Mutational analysis of a nanobody against a UspA domain-containing protein

The target was a UspA domain-containing protein from Pseudodesulfovibrio.

Target sequence: MVILVALDESSFAKAALEKALELASPGKAEVVALSVIPHLGVVEGVQDKLIARFEREAKSLMDEAKAVAARHGVSLKTRVESGISPADTILDVAKEVRADLIVVGHRGKSNLEKFLIGSVASALVTYSPCSVLVVK

Starting nanobody, numbered sequentially along the chain: QVQLVESGGGLVQAGGSLRLSCAASGITFSDYSMGWYRQAPGKERELVAGISKYDGRPYYADSVKGRFTISRDNAKNTVYLQMNSLKPEDTAVYYCAAVRTGESSLSYWGQGTQVTVSS

Predicted structure:
Amino acid sequence: MVILVALDESSFAKAALEKALELASPGKAEVVALSVIPHLGVVEGVQDKLIARFEREAKSLMDEAKAVAARHGVSLKTRVESGISPADTILDVAKEVRADLIVVGHRGKSNLEKFLIGSVASALVTYSPCSVLVVK
Amino acid sequence: QVQLVESGGGLVQAGGSLRLSCAASGITFSDYSMGWYRQAPGKERELVAGISKYDGRPYYADSVKGRFTISRDNAKNTVYLQMNSLKPEDTAVYYCAAVRTGESSLSYWGQGTQVTVSS
């Protein structure tokens, strides 16, 4: 069983990670944590600085996720991918890793209202080739 | 041979509108997320708008939200950017991009089209 969890800095993504690890801990499930960063164009000096920031933020996020996974006794695989559309990128990775479950927070870091399902979660529910768990 | 060809750029007065087109060939267009980027002189290239290959859901930079509309026509292998209420700070070269993620991650870029918004 392969569980793909989408992460960002939001509290909703942290809840999604905790739920994915709870589902994995009693069995042989493999958990893959994915962070999607903006797809950047041809690199210049300013873009080099921006790329370094994204890399630093992604590393910090993945280190935190691995620490949480260790508390659950789960070995976490991590991936950082660039994309134009976060949902498209998550779906592409889910197909690649043959995910059996996608776990995602109901909203990302652009949280405008606490009762609205985010556009990423909505697209995943509609287009995922596997089950999707949206964690509030 | 993959080609992305932008068109529709030009000079326009502030408050005006332009519609950019990007015609793609040499790819299976429906397999790609499409985006519009822009780069002003001395600035980094930034994503302006993106559009999902799955459901056509758009994504916009905050600076253009409510003024720009991205759309795609898979039958014509074309992505569009309708730019309304243009401001001088929208002046840039606009680039079309086609992106697919995964083990065989691919991105293709057009040559760019100039948009100039005068005061």

All structures and effects on binding were predicted computationally rather than measured.

1. The first mutant changed threonine 101 to serine in the binder's CDR3. The threonine lay against target Glu81 and Thr89, hydrogen-bonded to the Ser82 backbone, and bonded through its own backbone to Asp92. Predicted binding was essentially unchanged, and the parent sequence was kept. Serine lost the Glu81 contact but preserved the others, suggesting that the threonine methyl group contributed little.

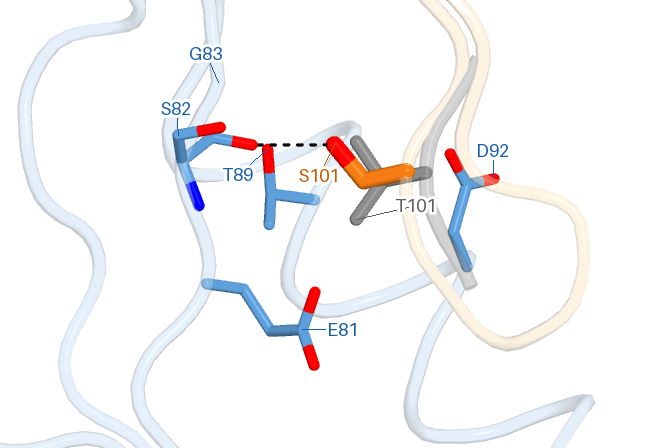
Threonine 101 (gray) to serine (orange), with target Glu81, Ser82, Thr89 and Asp92 in blue. Only one of the repeated predictions is pictured each time, with dashes for its possible hydrogen bonds; some don't hold up in repeat predictions, and the text doesn't count them.

2. Glutamate 103, also in CDR3, was mutated to lysine. It had touched target Glu96 and bonded to it through its backbone, bringing like charges together. The mutant was predicted to bind about as well as the parent sequence and was not adopted. Lysine kept both the packing and the bond, so the charge repulsion had probably cost little.

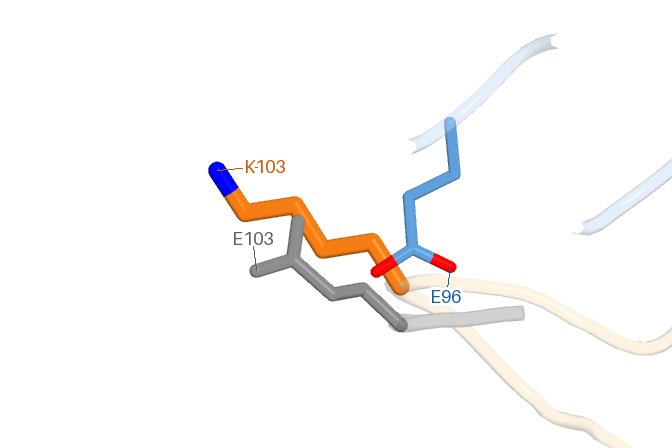
Glutamate 103 to lysine, beside target Glu96.

3. In CDR2, tyrosine 54 was changed to glycine. The tyrosine rested against target Asp88, Leu91 and Tyr127 and hydrogen-bonded to Asp92 and Lys95. The result was a large predicted loss, and the mutation was discarded. No reliable binding arrangement emerged. Removing the side chain presumably uncovered this helical surface and may also have loosened the binder's loop.

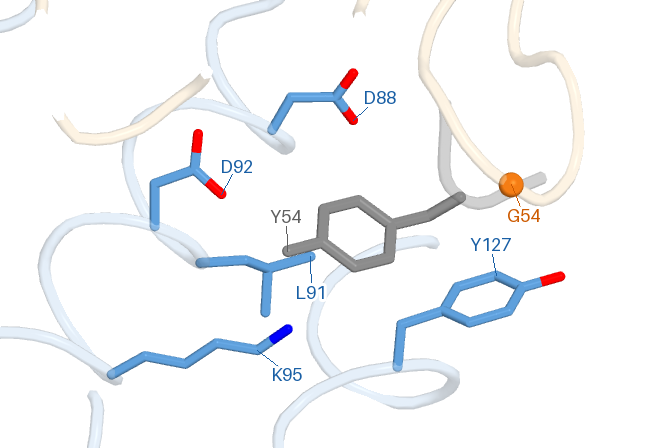
Tyrosine 54 to glycine, superimposed on the parent pose, with target Asp88, Leu91, Asp92, Lys95 and Tyr127.

4. The neighbouring lysine 53 was mutated to alanine. Lysine formed a salt bridge with target Asp92 and met Asp88 through packing and a backbone hydrogen bond. Predicted binding was reduced, so lysine stayed. Alanine retained only the backbone bond, and nearby contacts shifted, with binder Tyr54 losing its bond to target Lys95. The missing salt bridge and packing were the likely causes.

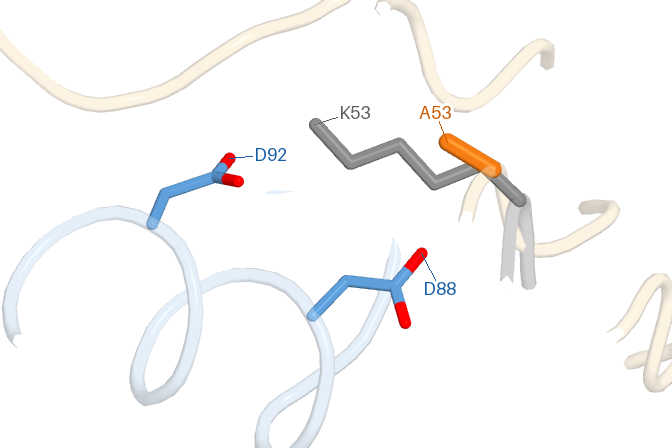
Lysine 53 to alanine, with target Asp88 and Asp92.

5. Lysine 53 to arginine placed a different positive group at the same contact with target Asp88 and Asp92. This mutant was predicted to bind more weakly and was set aside. Arginine kept the salt bridge and backbone bond, but lost the packing against Asp88 and approached the target's positive Lys95. Charge alone therefore seemed insufficient, with the slimmer lysine fitting better.

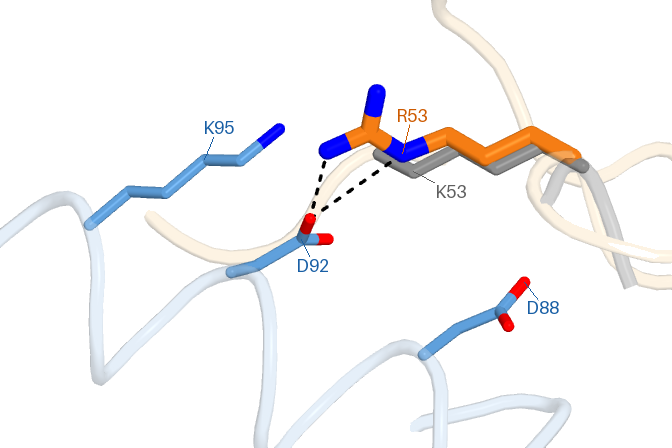
Lysine 53 to arginine, with target Asp88, Asp92 and Lys95.

6. Arginine 57, a CDR2 residue lying against Ser119 on a target helix, was changed to lysine. Predicted binding was improved, and this mutant became the parent sequence. Lysine still touched Ser119. Elsewhere, binder Ser33 and Tyr37 gained contacts with target Ile84 and Gly41, respectively, while binder Tyr54 lost its bond to target Asp92. The local contact did not explain the gain, although a narrower side chain may have let the nanobody settle more closely.

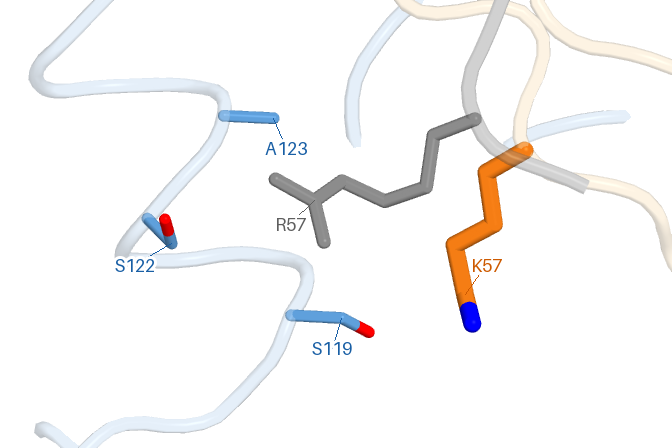
Arginine 57 to lysine, with target Ser119, Ser122 and Ala123.

7. Glutamate 103 to lysine was repeated in the new parent sequence, where glutamate still touched target Glu96 and bonded to it through its backbone. The mutation was predicted to be harmless but offered no gain and was not retained. Lysine kept only the backbone bond, implying that neither charge nor side-chain packing mattered much here.

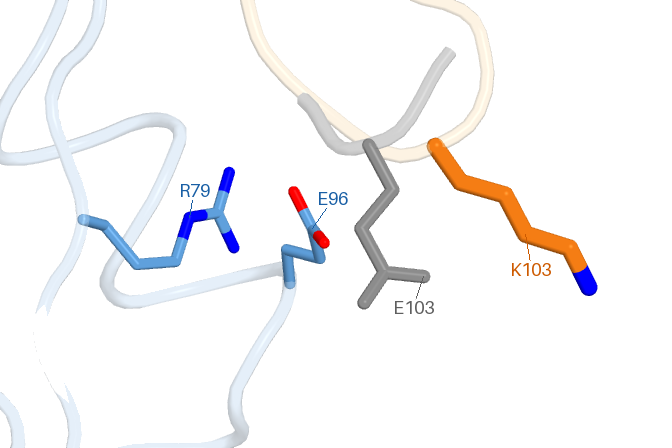
Glutamate 103 to lysine, with target Arg79 and Glu96.

8. In CDR1, serine 33 was mutated to alanine. The serine touched target Ile84 and hydrogen-bonded to Asp88. Predicted binding remained about the same, and the parent sequence stood. Alanine preserved the Ile84 contact without the bond, which was perhaps dispensable because binder Ser52 and Lys53 also engaged Asp88.

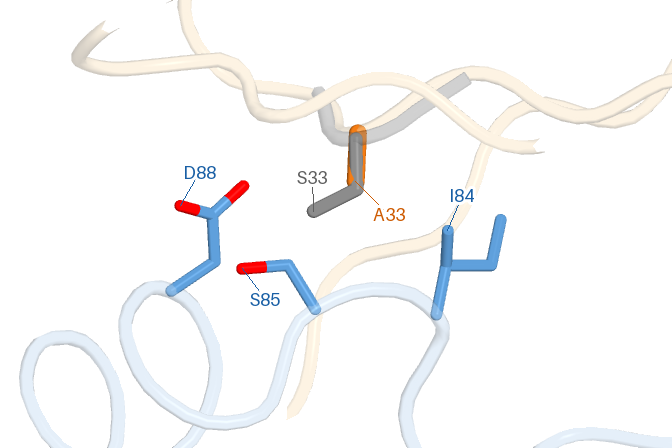
Serine 33 to alanine, with target Ile84, Ser85 and Asp88.

9. Threonine 101 to proline altered the CDR3 residue that touched target Glu81 and Thr89 and bonded to Ser82 and Asp92. The mutant was predicted to bind worse and was dropped. Proline lay against Thr89 and Asp92 but formed neither hydrogen bond. It lacks both a hydroxyl and a backbone amide hydrogen, which probably made it a poor partner for this polar site.

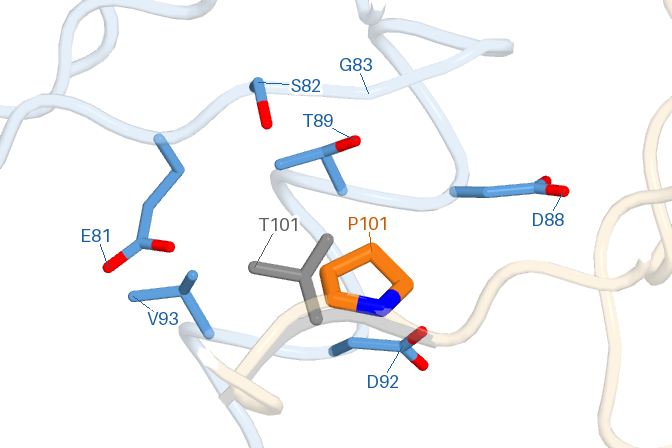
Threonine 101 to proline, with target Glu81, Ser82, Thr89 and Asp92.

10. Lysine 57, the binder's contact with target Ser119, was changed to threonine. A predicted loss followed, and lysine was kept. Threonine made no consistent contact with the target, and binder Tyr37 and Trp109 lost interactions with the target loop containing His39. The short, branched side chain apparently could not span the gap to Ser119.

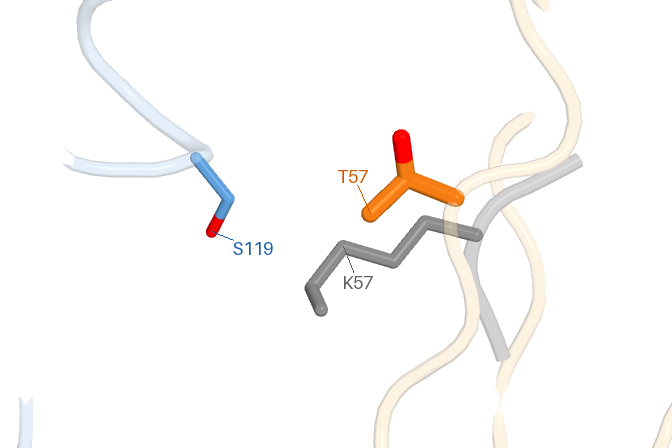
Lysine 57 to threonine, with target Ser119.

11. Glycine 35 in CDR1, which only grazed target Ile84, was mutated to tryptophan. Predicted binding was sharply reduced, leaving the parent sequence in place. The complex could not be modelled with confidence, so no new contacts could be assigned. A plausible explanation was that the indole ring needed space already occupied by the target loop bearing Ile84.

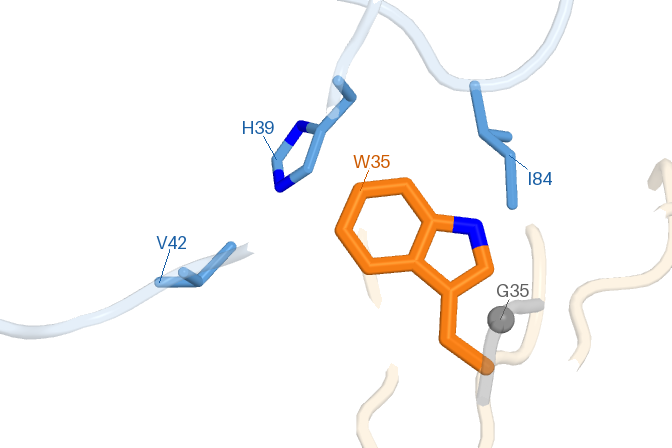
Glycine 35 to tryptophan, with target His39, Val42 and Ile84.

12. Threonine 101 was next changed to lysine, at its site among target Glu81, Ser82, Thr89 and Asp92. The mutation was predicted to be harmful and was not carried forward. Lysine touched Thr89 and Asp92 and kept the backbone bond to Asp92, but lost Glu81 and bonded to the side chain of Ser82 instead of its backbone. Binder Tyr37 also lost contacts with target His39 and Gly41. Despite its acidic surroundings, the position seemed to suit a small hydroxyl-bearing residue.

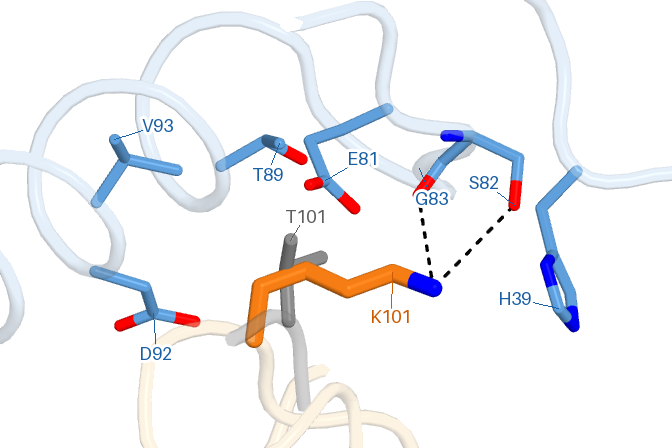
Threonine 101 to lysine, with target His39, Glu81, Ser82, Thr89 and Asp92.

13. Glycine 35 to tyrosine introduced a phenol ring where the binder had lightly brushed target Ile84. The mutant was predicted to bind far more weakly and was rejected. As with tryptophan, no dependable model of the complex was obtained. The sparse contact at glycine thus probably reflected a close approach with no room for a ring.

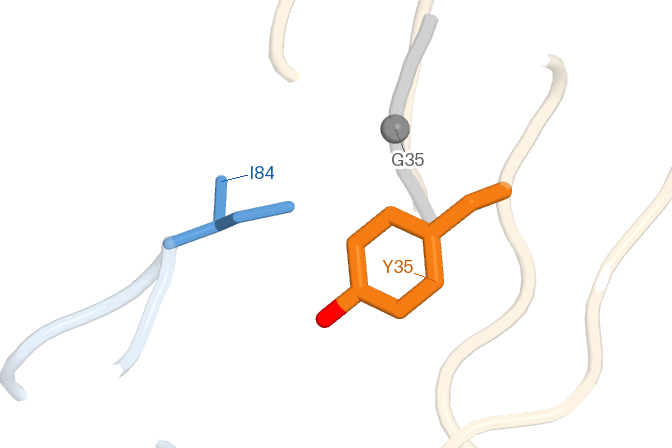
Glycine 35 to tyrosine, with target Ile84.

14. Glycine 50 in CDR2, likewise in marginal contact with target Ile84, was mutated to serine. The predicted loss was large, and glycine was retained. Serine pressed against Ile84 and hydrogen-bonded to its backbone. Among other shifts, binder Lys53 lost its packing against target Asp88, and binder Tyr59 its bond to target Ser85. Even this small side chain may have displaced the surrounding interface at a cost that its new contacts could not repay.

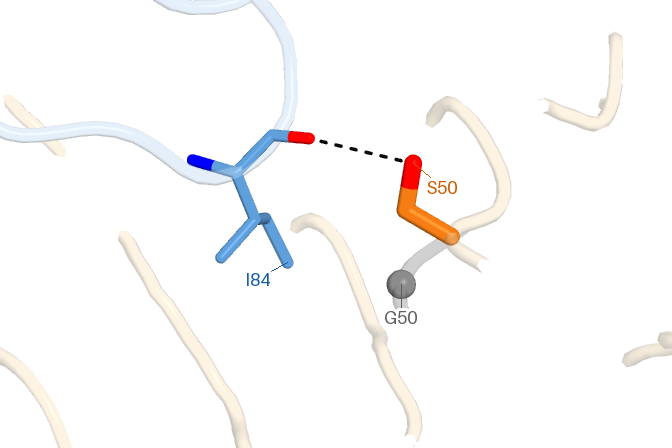
Glycine 50 to serine, with target Ile84.

15. Tyrosine 54 was changed to leucine. In the parent sequence, this CDR2 tyrosine lay against target Asp88, Leu91 and Tyr127, hydrogen-bonded to Lys95, and bonded through its backbone to Tyr127. The mutant was predicted to bind more tightly and became the parent sequence. Leucine gave up the Lys95 bond, kept the other contacts and added one with target Ala87. Taken with the glycine mutant, this suggested that the site rewarded hydrophobic bulk, and that a branched side chain fitted it better than a flat ring.

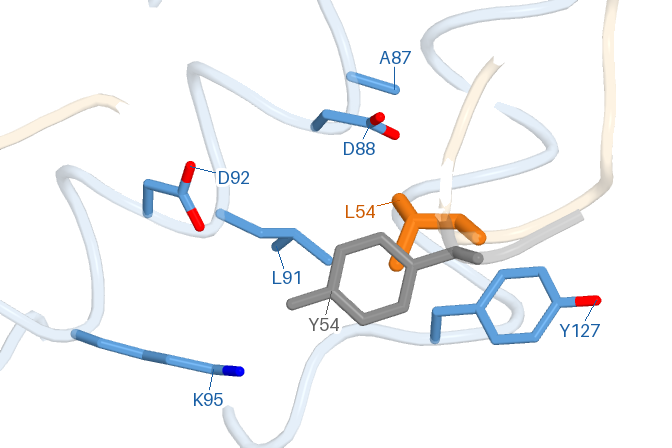
Tyrosine 54 to leucine, with target Ala87, Asp88, Leu91, Lys95 and Tyr127.

16. Glutamate 103 in CDR3, still near the like-charged target Glu96 and bonded to it through its backbone, was mutated to arginine. Predicted binding was effectively unchanged, so the mutation was not adopted. Arginine had no persistent contact with the target, suggesting that even the backbone bond contributed little.

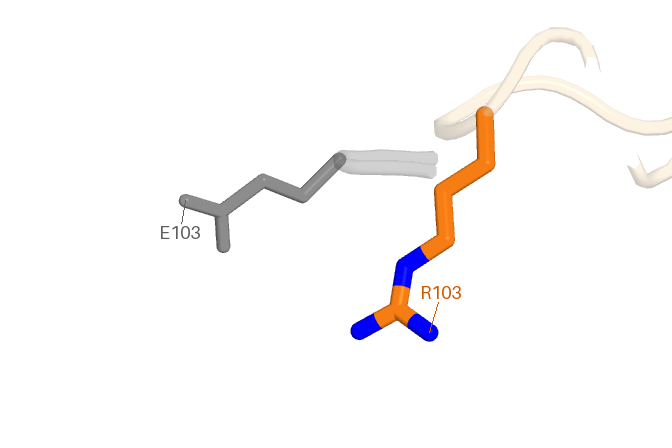
Glutamate 103 to arginine, with the parent binder superimposed on the mutant pose and no target residue near enough to be drawn.

17. Lysine 57 to glycine removed the CDR2 side chain that rested against target Ser119. Predicted binding was greatly reduced, and the parent sequence was kept. Glycine made no lasting contact. Binder Tyr59 also lost its packing against target Ser85 and Pro86, and binder Tyr37 a hydrogen bond to target His39. Lost reach and added backbone flexibility may together have unsettled CDR2.

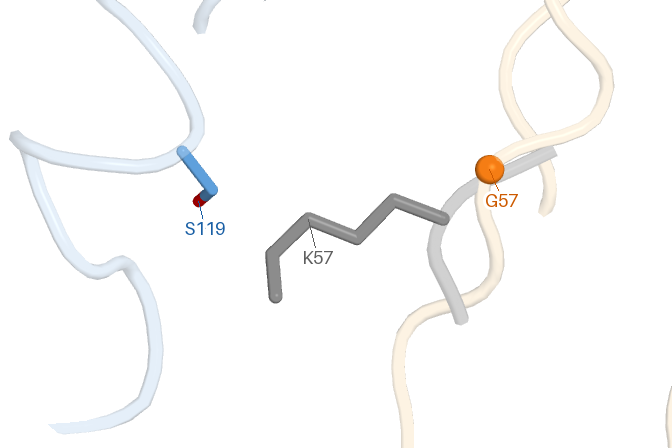
Lysine 57 to glycine, with target Ser119.

The best design combined arginine 57 to lysine with tyrosine 54 to leucine. It was predicted to bind far better than the starting nanobody, and its interface was modelled with confidence.

Final sequence: QVQLVESGGGLVQAGGSLRLSCAASGITFSDYSMGWYRQAPGKERELVAGISKLDGKPYYADSVKGRFTISRDNAKNTVYLQMNSLKPEDTAVYYCAAVRTGESSLSYWGQGTQVTVSS

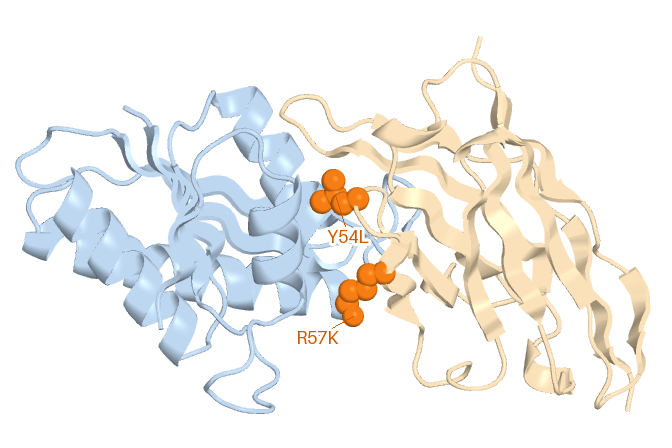
The final complex, with the target in pale blue, the binder in pale orange and the mutated side chains, Leu54 and Lys57, as orange spheres.

Overall, the predictions favored a binder whose CDR2 fitted closely against the target's helices. Binder position 53 was best served by lysine, which combined a salt bridge to target Asp92 with packing against Asp88. Position 54 favored a hydrophobic side chain, leucine more than tyrosine, against target Ala87, Leu91 and Tyr127. Position 57 favored a long, slender residue reaching target Ser119, with lysine ahead of arginine. In CDR3, position 101 suited threonine or serine, which could bond to both the target's Ser82 backbone and Asp92. Binder Tyr37, Ser52, Tyr59, Val99 and Trp109 also lined the modelled interface, but their importance was not tested.

The predictions argued against shortening the side chains at binder positions 53 and 57, removing the one at 54, or placing arginine at 53 or proline or lysine at 101. They strongly favored keeping Gly35 and Gly50 opposite target Ile84, where every side chain tried brought a large predicted loss. By contrast, removing the hydroxyl at binder position 33 or reversing the charge at 103 made little difference to predicted binding.